The target is a bacterial BrnT family toxin.

Target sequence: MLSFAWDDRKAAANLAKHGVGFTEATEAFHDPYGVELIDDRFDYGEDRFIIIAMARNRCLTVAYAESNDAVRLISARPSTRTEQDAYFKAQG

Starting binder sequence: NLAPASPEAVAEVKKFLDEAEKRVEELVEEFKKGDYKEKIETYKELKAFIKEVKKKVKELSKKYPELARELADLMILLQDYEDMLADELQ

A model of the two together, with the target as the first chain:
């Protein structure tokens, strides 16, 4: 069972910037076809991850970290075309 | 375990984070308004800005290890925008 955590101000900013609420973003983690990747775009000093998965009717890309058996949401946005292609290619 | 951040460290990092987010959002809005050639130039400017932010994040994270998580979270925002805008130019 996954527990989720986030900063409420960051969640509000993410909704304003990307049109994605963090409550919606948690649904991505229940997609059995989600593509999970290590986020290596920067040396963050801790392990950071991305999941590309369906939430409701759209493909989202969610950046997160794990701590104390909780998933800490950092950002959520609609997936790029490249990311959507990766999601559908992994299915098939 | 890290020591709690001082008020001075919090203020310095917060100012940096606020300024970086504001500048990125200005560049994103400029990108949206531009034609294709202008979008390419704005994207180049965004990449250069992100490179400078990466240097400052590394500097501040060493100076204030207790705030490194907040600084690292900024990098995800910036790199998300970099990826989104690159996708639009393809």
């Amino acid at each position: 069972m996954l527990s989720f955590a986030w900063d409420d101000r960051k969640a509000a900013a993410n909704l304003a910037k990307h049109g994605v609420g963090f409550t919606e973003a948690t649904e991505a983690f229940h997609d059995p076809y989600g593509v999970e990747l290590i986020d290596d775009r920067f040396d963050y000093g801790e392990d950071r991850f991305i999941i590309i998965a369906m939430a409701r009717n759209r493909c989202l890309t969610v950046a997160y970290a794990e701590s104390n058996d909780a998933v800490r949401l950092i950002s959520a946005r609609p997936s790029t075309r490249t990311e959507q292609d990766a999601y559908f290619k992994a299915q098939g | 375990n890290l020591a709690p951040a001082s008020p001075e460290a919090v203020a310095e990092v917060k100012k940096f984070l606020d300024e970086a987010e504001k500048r990125v959002e200005e560049l994103v809005e400029e990108f949206k308004k531009g034609d294709y050639k202008e979008k390419i130039e704005t994207y180049k400017e965004l990449k250069a800005f992100i490179k400078e932010v990466k240097k400052k994040v590394k500097e501040l994270s060493k100076k204030y290890p207790e705030l490194a998580r907040e600084l690292a979270d900024l990098m995800i925002l910036l790199q998300d925008y970099e990826d989104m805008l690159a996708d639009e130019l393809q």

All structures and binding effects described here were predicted by computation, and none was measured.

## Design 1: Pro4Lys and Lys58Glu

Pro4Lys and Lys58Glu together left predicted binding essentially unchanged. Binder position 4, in a loop, made no consistent contact with either side chain. Position 58, in helix 2, rested against target Phe42 as both lysine and glutamate, suggesting that this contact depended more on the side chain's carbon stem than on its charge. The starting binder remained the incumbent, the best design so far and the basis for the next.

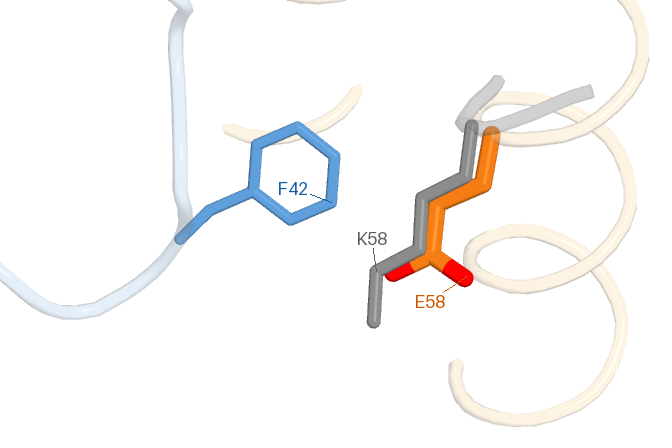
Binder Lys58Glu beside target Phe42, with the old side chain in gray, the new one in orange and the target residue in blue. Here and below, any dashes link polar atoms that lie close in one sampled model; some don't hold up in repeat predictions, and the text doesn't count them.

## Design 2: Lys54Ile and Asp80Glu

Combining Lys54Ile with Asp80Glu gave a predicted loss. Binder position 54, in helix 2, still touched target Phe42. In helix 3, binder Asp80 had formed salt bridges with target Arg41 and Arg77. Glutamate lost both, although it kept a hydrogen bond to target Ser75 and added one to His18. Its extra carbon may have misplaced the charge, but the two substitutions were not separated. Neither was kept.

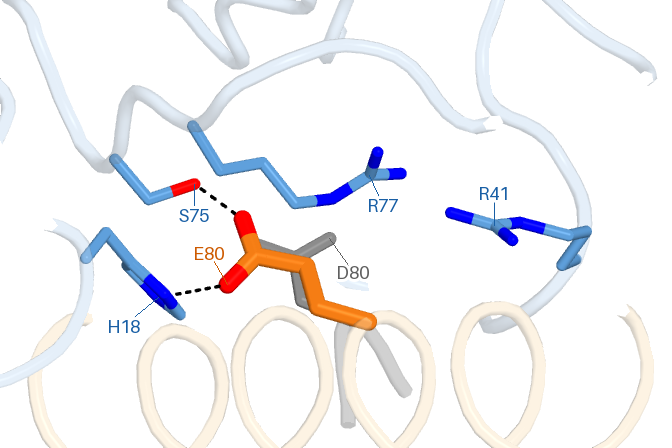
Binder Asp80Glu with target His18, Arg41, Ser75 and Arg77.

## Design 3: Glu25Asp

Glu25Asp produced a predicted gain, and this design became the incumbent. In binder helix 1, both the old and the new acid formed a salt bridge with target Lys17, so the contacts alone did not explain the improvement. One possibility is that the shorter aspartate gave up less freedom of movement in making the same pair.

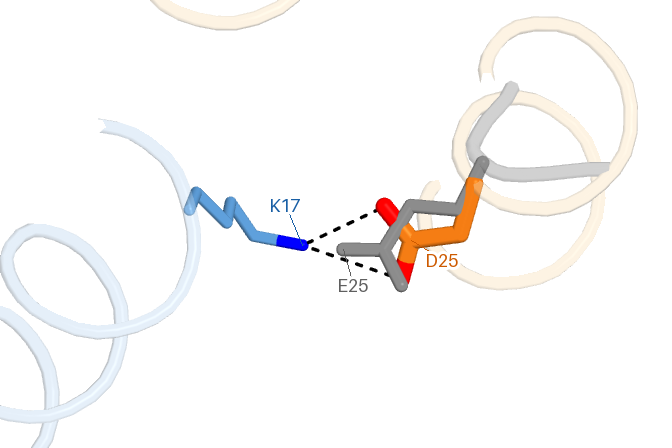
Binder Glu25Asp beside target Lys17.

## Design 4: Arg69Gln and Asp80Asn

Arg69Gln and Asp80Asn, both in helix 3, led to a predicted loss and were dropped. Binder Gln69 replaced a close approach of two positive charges with a hydrogen bond to target Arg72, which would ordinarily look helpful. Binder Asn80 hydrogen-bonded to target Ser75 and Arg77 but, being neutral, could not keep the salt bridges to Arg41 and Arg77. That cost plausibly outweighed any relief at position 69.

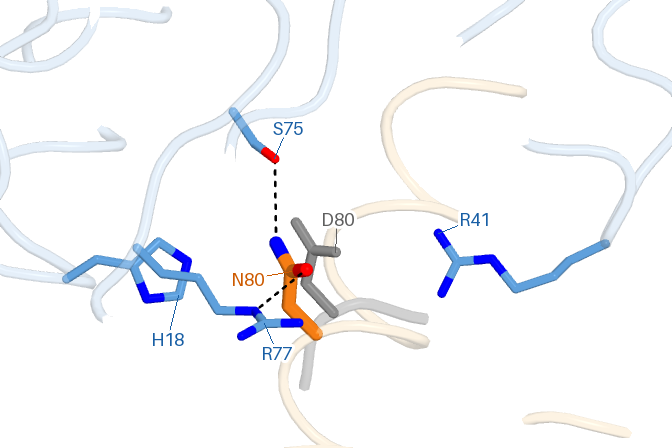
Binder Asp80Asn with target His18, Arg41, Ser75 and Arg77.

## Design 5: Ala72Asn

Ala72Asn made no appreciable difference to predicted binding, and the incumbent stood. Binder Ala72, in helix 3, had lain against target Tyr44. Asparagine preserved that contact and added a hydrogen bond to the tyrosine's backbone. A polar group gives up bonds to water when it joins an interface, which may be why the extra bond brought no net benefit.

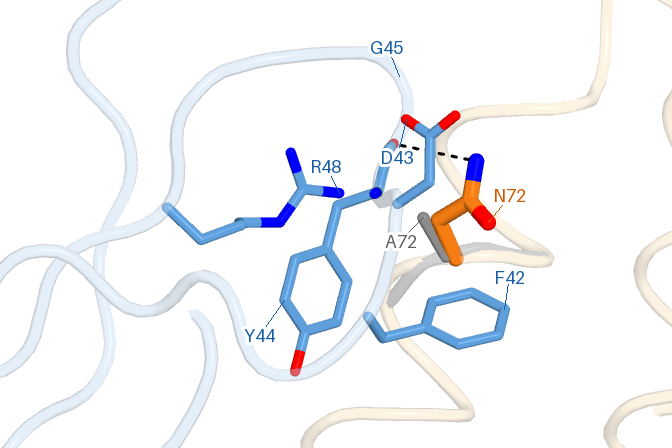
Binder Ala72Asn among target Phe42, Asp43, Tyr44, Gly45 and Arg48.

## Design 6: Lys58Ile and Asp80Asn

Pairing Lys58Ile with Asp80Asn caused a large predicted loss. Binder Ile58 still met target Phe42, while Asn80 again lacked both of the aspartate's salt bridges. New ones, from binder Glu21 to target Lys17 and binder Asp87 to target Arg81, did not compensate. The missing charge at position 80 was again a likely cause, though the contacts did not explain why this loss exceeded that of design 4. Both substitutions were discarded.

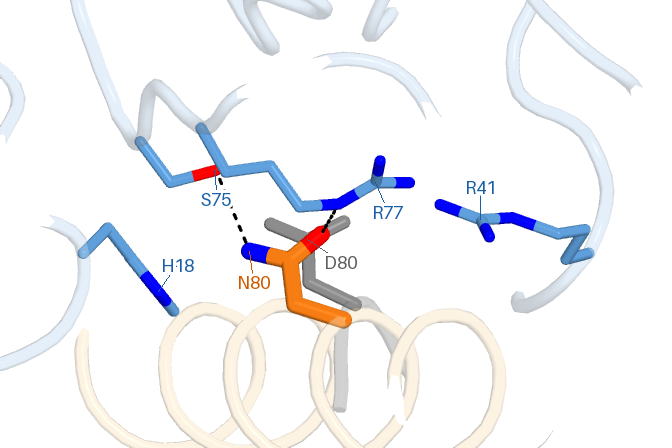
Binder Asp80Asn beside target His18, Arg41, Ser75 and Arg77.

## Design 7: Ala68Lys

With Ala68Lys, predicted binding stayed level, and the incumbent was retained. The helix 3 alanine had made no lasting contact, whereas lysine reached target Gly45 and formed a salt bridge with target Asp43. Meanwhile, binder Asp73 lost its contacts with target Arg72 and Ile74, and binder Ile76 its contact with target Arg48. The new interactions may simply have offset the lost ones.

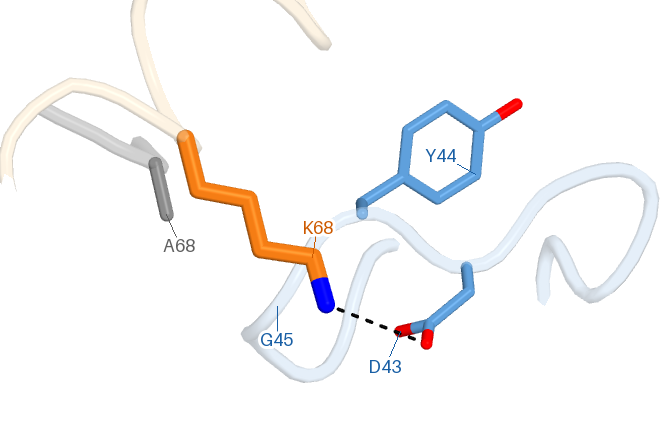
Binder Ala68Lys with target Asp43, Tyr44 and Gly45.

## Design 8: Gln79Ala and Asp87Thr

Gln79Ala and Asp87Thr, in helix 3, were together neutral for predicted binding and were not carried forward. Binder Ala79 still touched target Arg41. Binder Thr87 stayed against target Thr80 but lacked the aspartate's hydrogen bond to the backbone of target Arg81. Neither original side chain appeared essential.

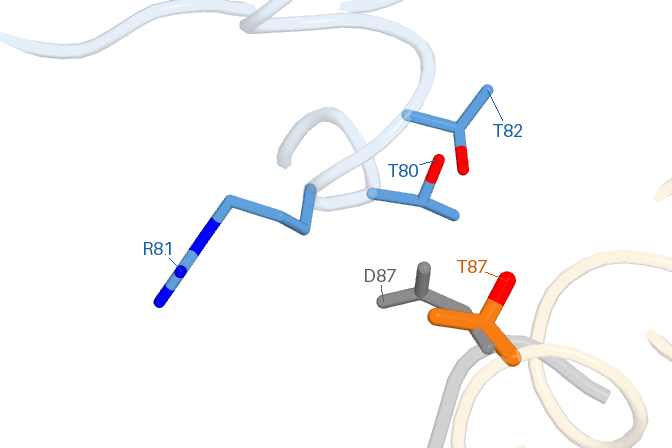
Binder Asp87Thr beside target Thr80, Arg81 and Thr82.

## Design 9: Asp80Pro and Gln90Asn

Asp80Pro with Gln90Asn brought a large predicted loss, leaving the incumbent in place. The binder could no longer be placed reliably on the target, so there were no new contacts to interpret. Binder Gln90, at the end of the chain, had had no regular partner. Proline at position 80 was the likelier cause, since it removed the charge that engaged target Arg41 and Arg77 and lacks the backbone hydrogen needed for regular helical bonding.

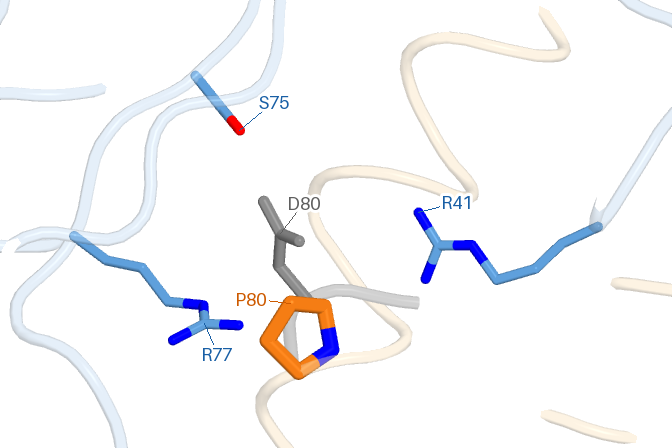
Binder Asp80Pro with target Arg41, Ser75 and Arg77.

## Design 10: Lys54Arg

Lys54Arg yielded neither a predicted gain nor a loss and was not adopted. Both binder side chains leaned on target Phe42 from helix 2. Each carries a positive charge on a long stem, so they probably served the same purpose.

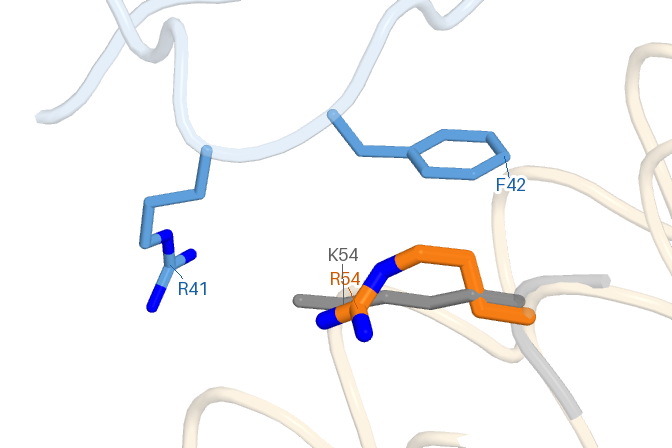
Binder Lys54Arg beside target Arg41 and Phe42.

## Design 11: Ala68Lys and Tyr81Asp

Ala68Lys combined with Tyr81Asp delivered a large predicted gain, and both passed into the incumbent. Binder Tyr81, in helix 3, had rested against target Lys17 and His18. Aspartate instead formed a salt bridge with Lys17, the residue that binder Asp25 had also engaged. Binder Lys68 only grazed target Gly45 and Glu46, and binder Met84 lost contact with target His18.

Because Ala68Lys alone had been neutral on the same incumbent, Tyr81Asp probably drove the gain, although cooperation between them remained possible. The positive charge of target Lys17 seemed better served by a small acid than by an aromatic ring.

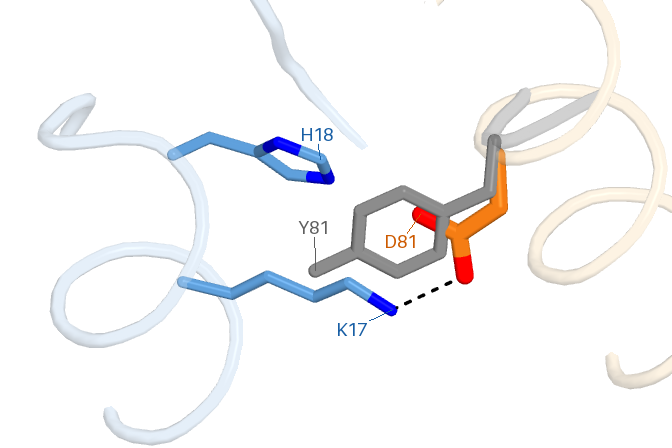
Binder Tyr81Asp with target Lys17 and His18.

## Design 12: Glu52Lys and Ala72Asn

Adding Glu52Lys and Ala72Asn gave a predicted gain and a new incumbent. Binder position 52, in helix 2, had no persistent target contact before or after. Binder Asn72 met target Tyr44 and its backbone as in design 5, but now also hydrogen-bonded to target Glu46. Target Tyr44 gained a hydrogen bond from binder Gln79 and lost its contact with binder Met75.

This richer polar network may have helped. However, Ala72Asn had been neutral on the earlier incumbent, and its effect here could not be separated from the charge reversal at position 52.

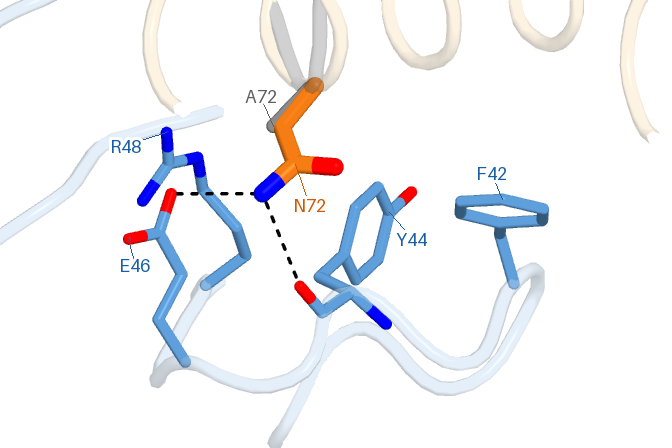
Binder Ala72Asn among target Phe42, Tyr44, Glu46 and Arg48.

## Design 13: Arg69Ala and Asp73Val

Arg69Ala and Asp73Val resulted in a predicted loss and were set aside. Binder Asp73, in helix 3, had formed salt bridges with target Lys10, Arg48 and Arg72, whereas valine offered only nonpolar contact with target Lys10 and Ile74. Binder Ala69 removed the positive charge near target Arg72 but merely brushed target Glu46 and Arg48. Leaving the basic cluster without its acid was the most plausible explanation.

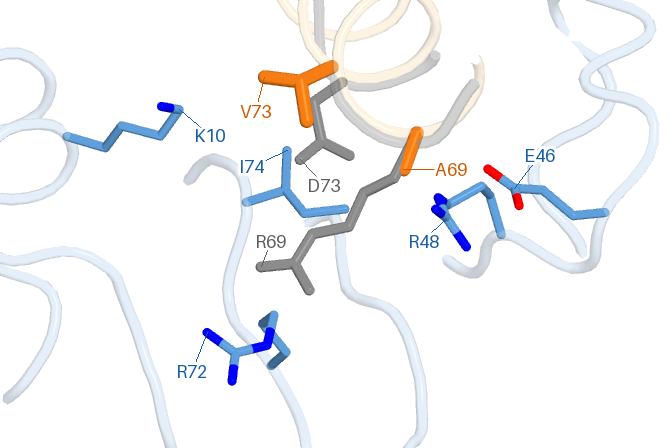
Binder Asp73Val and Arg69Ala with target Lys10, Glu46, Arg48, Arg72 and Ile74.

## Design 14: Lys54Glu and Leu77Phe

For Lys54Glu with Leu77Phe, the outcome was a predicted loss, so the incumbent held. Binder Glu54 remained against target Phe42. In helix 3, binder Leu77 had lightly touched target Ile74 and Ser75, yet the larger phenylalanine found no stable contact. The ring may have fitted poorly, or the new acid may have been unwelcome near the acidic residues of the target's Phe42 loop. The contacts did not settle which.

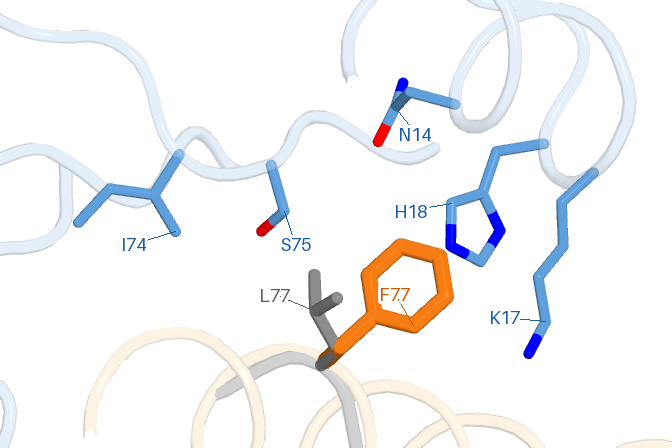
Binder Leu77Phe with target Asn14, Lys17, His18, Ile74 and Ser75.

## Design 15: Asn72Asp and Asp80Glu

Asn72Asp together with Asp80Glu produced a large predicted loss, and neither was kept. Binder Asp72 stayed against target Tyr44 but traded hydrogen bonds to that residue's backbone and to target Glu46 for one to the backbone of target Gly45. It may also have been repelled by Glu46. Binder Glu80 kept only the bond to target Ser75, losing the arginine salt bridges as in design 2. Both changes could have contributed.

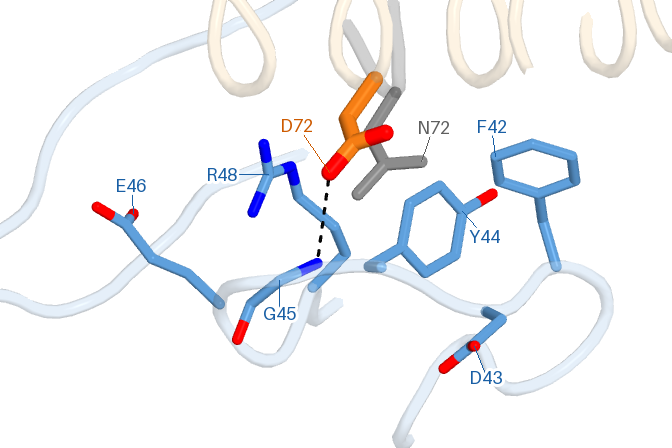
Binder Asn72Asp among target Phe42, Asp43, Tyr44, Gly45, Glu46 and Arg48.

## Design 16: Asn72Pro and Gln79Tyr

Asn72Pro and Gln79Tyr incurred a predicted loss and did not displace the incumbent. Binder Pro72 touched target Phe42 and Tyr44 but lacked the asparagine's hydrogen bonds and may have strained helix 3. Binder Tyr79 hydrogen-bonded to the backbone of target Arg41, where glutamine had bonded to target Tyr44. Binder Asp80 also lost its salt bridge with Arg41, so there were several possible causes.

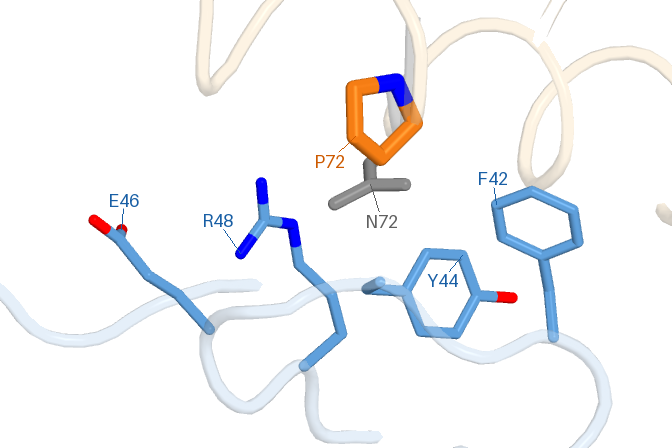
Binder Asn72Pro with target Phe42, Tyr44, Glu46 and Arg48.

## The final incumbent

Design 12 was the best overall, with a large predicted gain over the start and a confidently modelled interface. It carried Glu25Asp, Glu52Lys, Ala68Lys, Ala72Asn and Tyr81Asp.

Final binder sequence: NLAPASPEAVAEVKKFLDEAEKRVDELVEEFKKGDYKEKIETYKELKAFIKKVKKKVKELSKKYPELKRELNDLMILLQDDEDMLADELQ

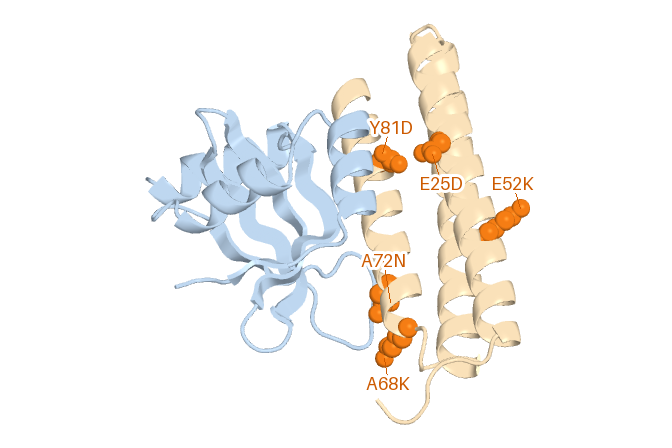
The final complex, with the target in pale blue, the binder in pale orange and side chains that differ from the start as orange spheres.

## What this target wants from a binder

The predictions favored short acids facing the target's basic residues, mostly from helix 3. Binder Asp73 served target Lys10, Arg48 and Arg72, binder Asp80 served target Arg41 and Arg77, and binder Asp25 and Asp81 shared target Lys17. Length appeared to matter alongside charge: aspartate outperformed glutamate at position 25, and every replacement of Asp80, even by glutamate, accompanied a predicted loss, though always with a second substitution present.

Around these charges, the favored design kept nonpolar contact from binder positions 54, 57, 58 and 75 to target Phe42, and from binder Ile76 to target Tyr44, Arg48, Ala63 and Ile74, although positions 57, 75 and 76 were never varied. A neutral amide at binder position 72 appeared to suit target Tyr44 and Glu46, while binder positions 58, 79 and 87 tolerated some change. The predictions argued against removing the acids at 73 and 80, putting proline in helix 3, or adding contacts at the expense of the salt bridges made by binder Asp80.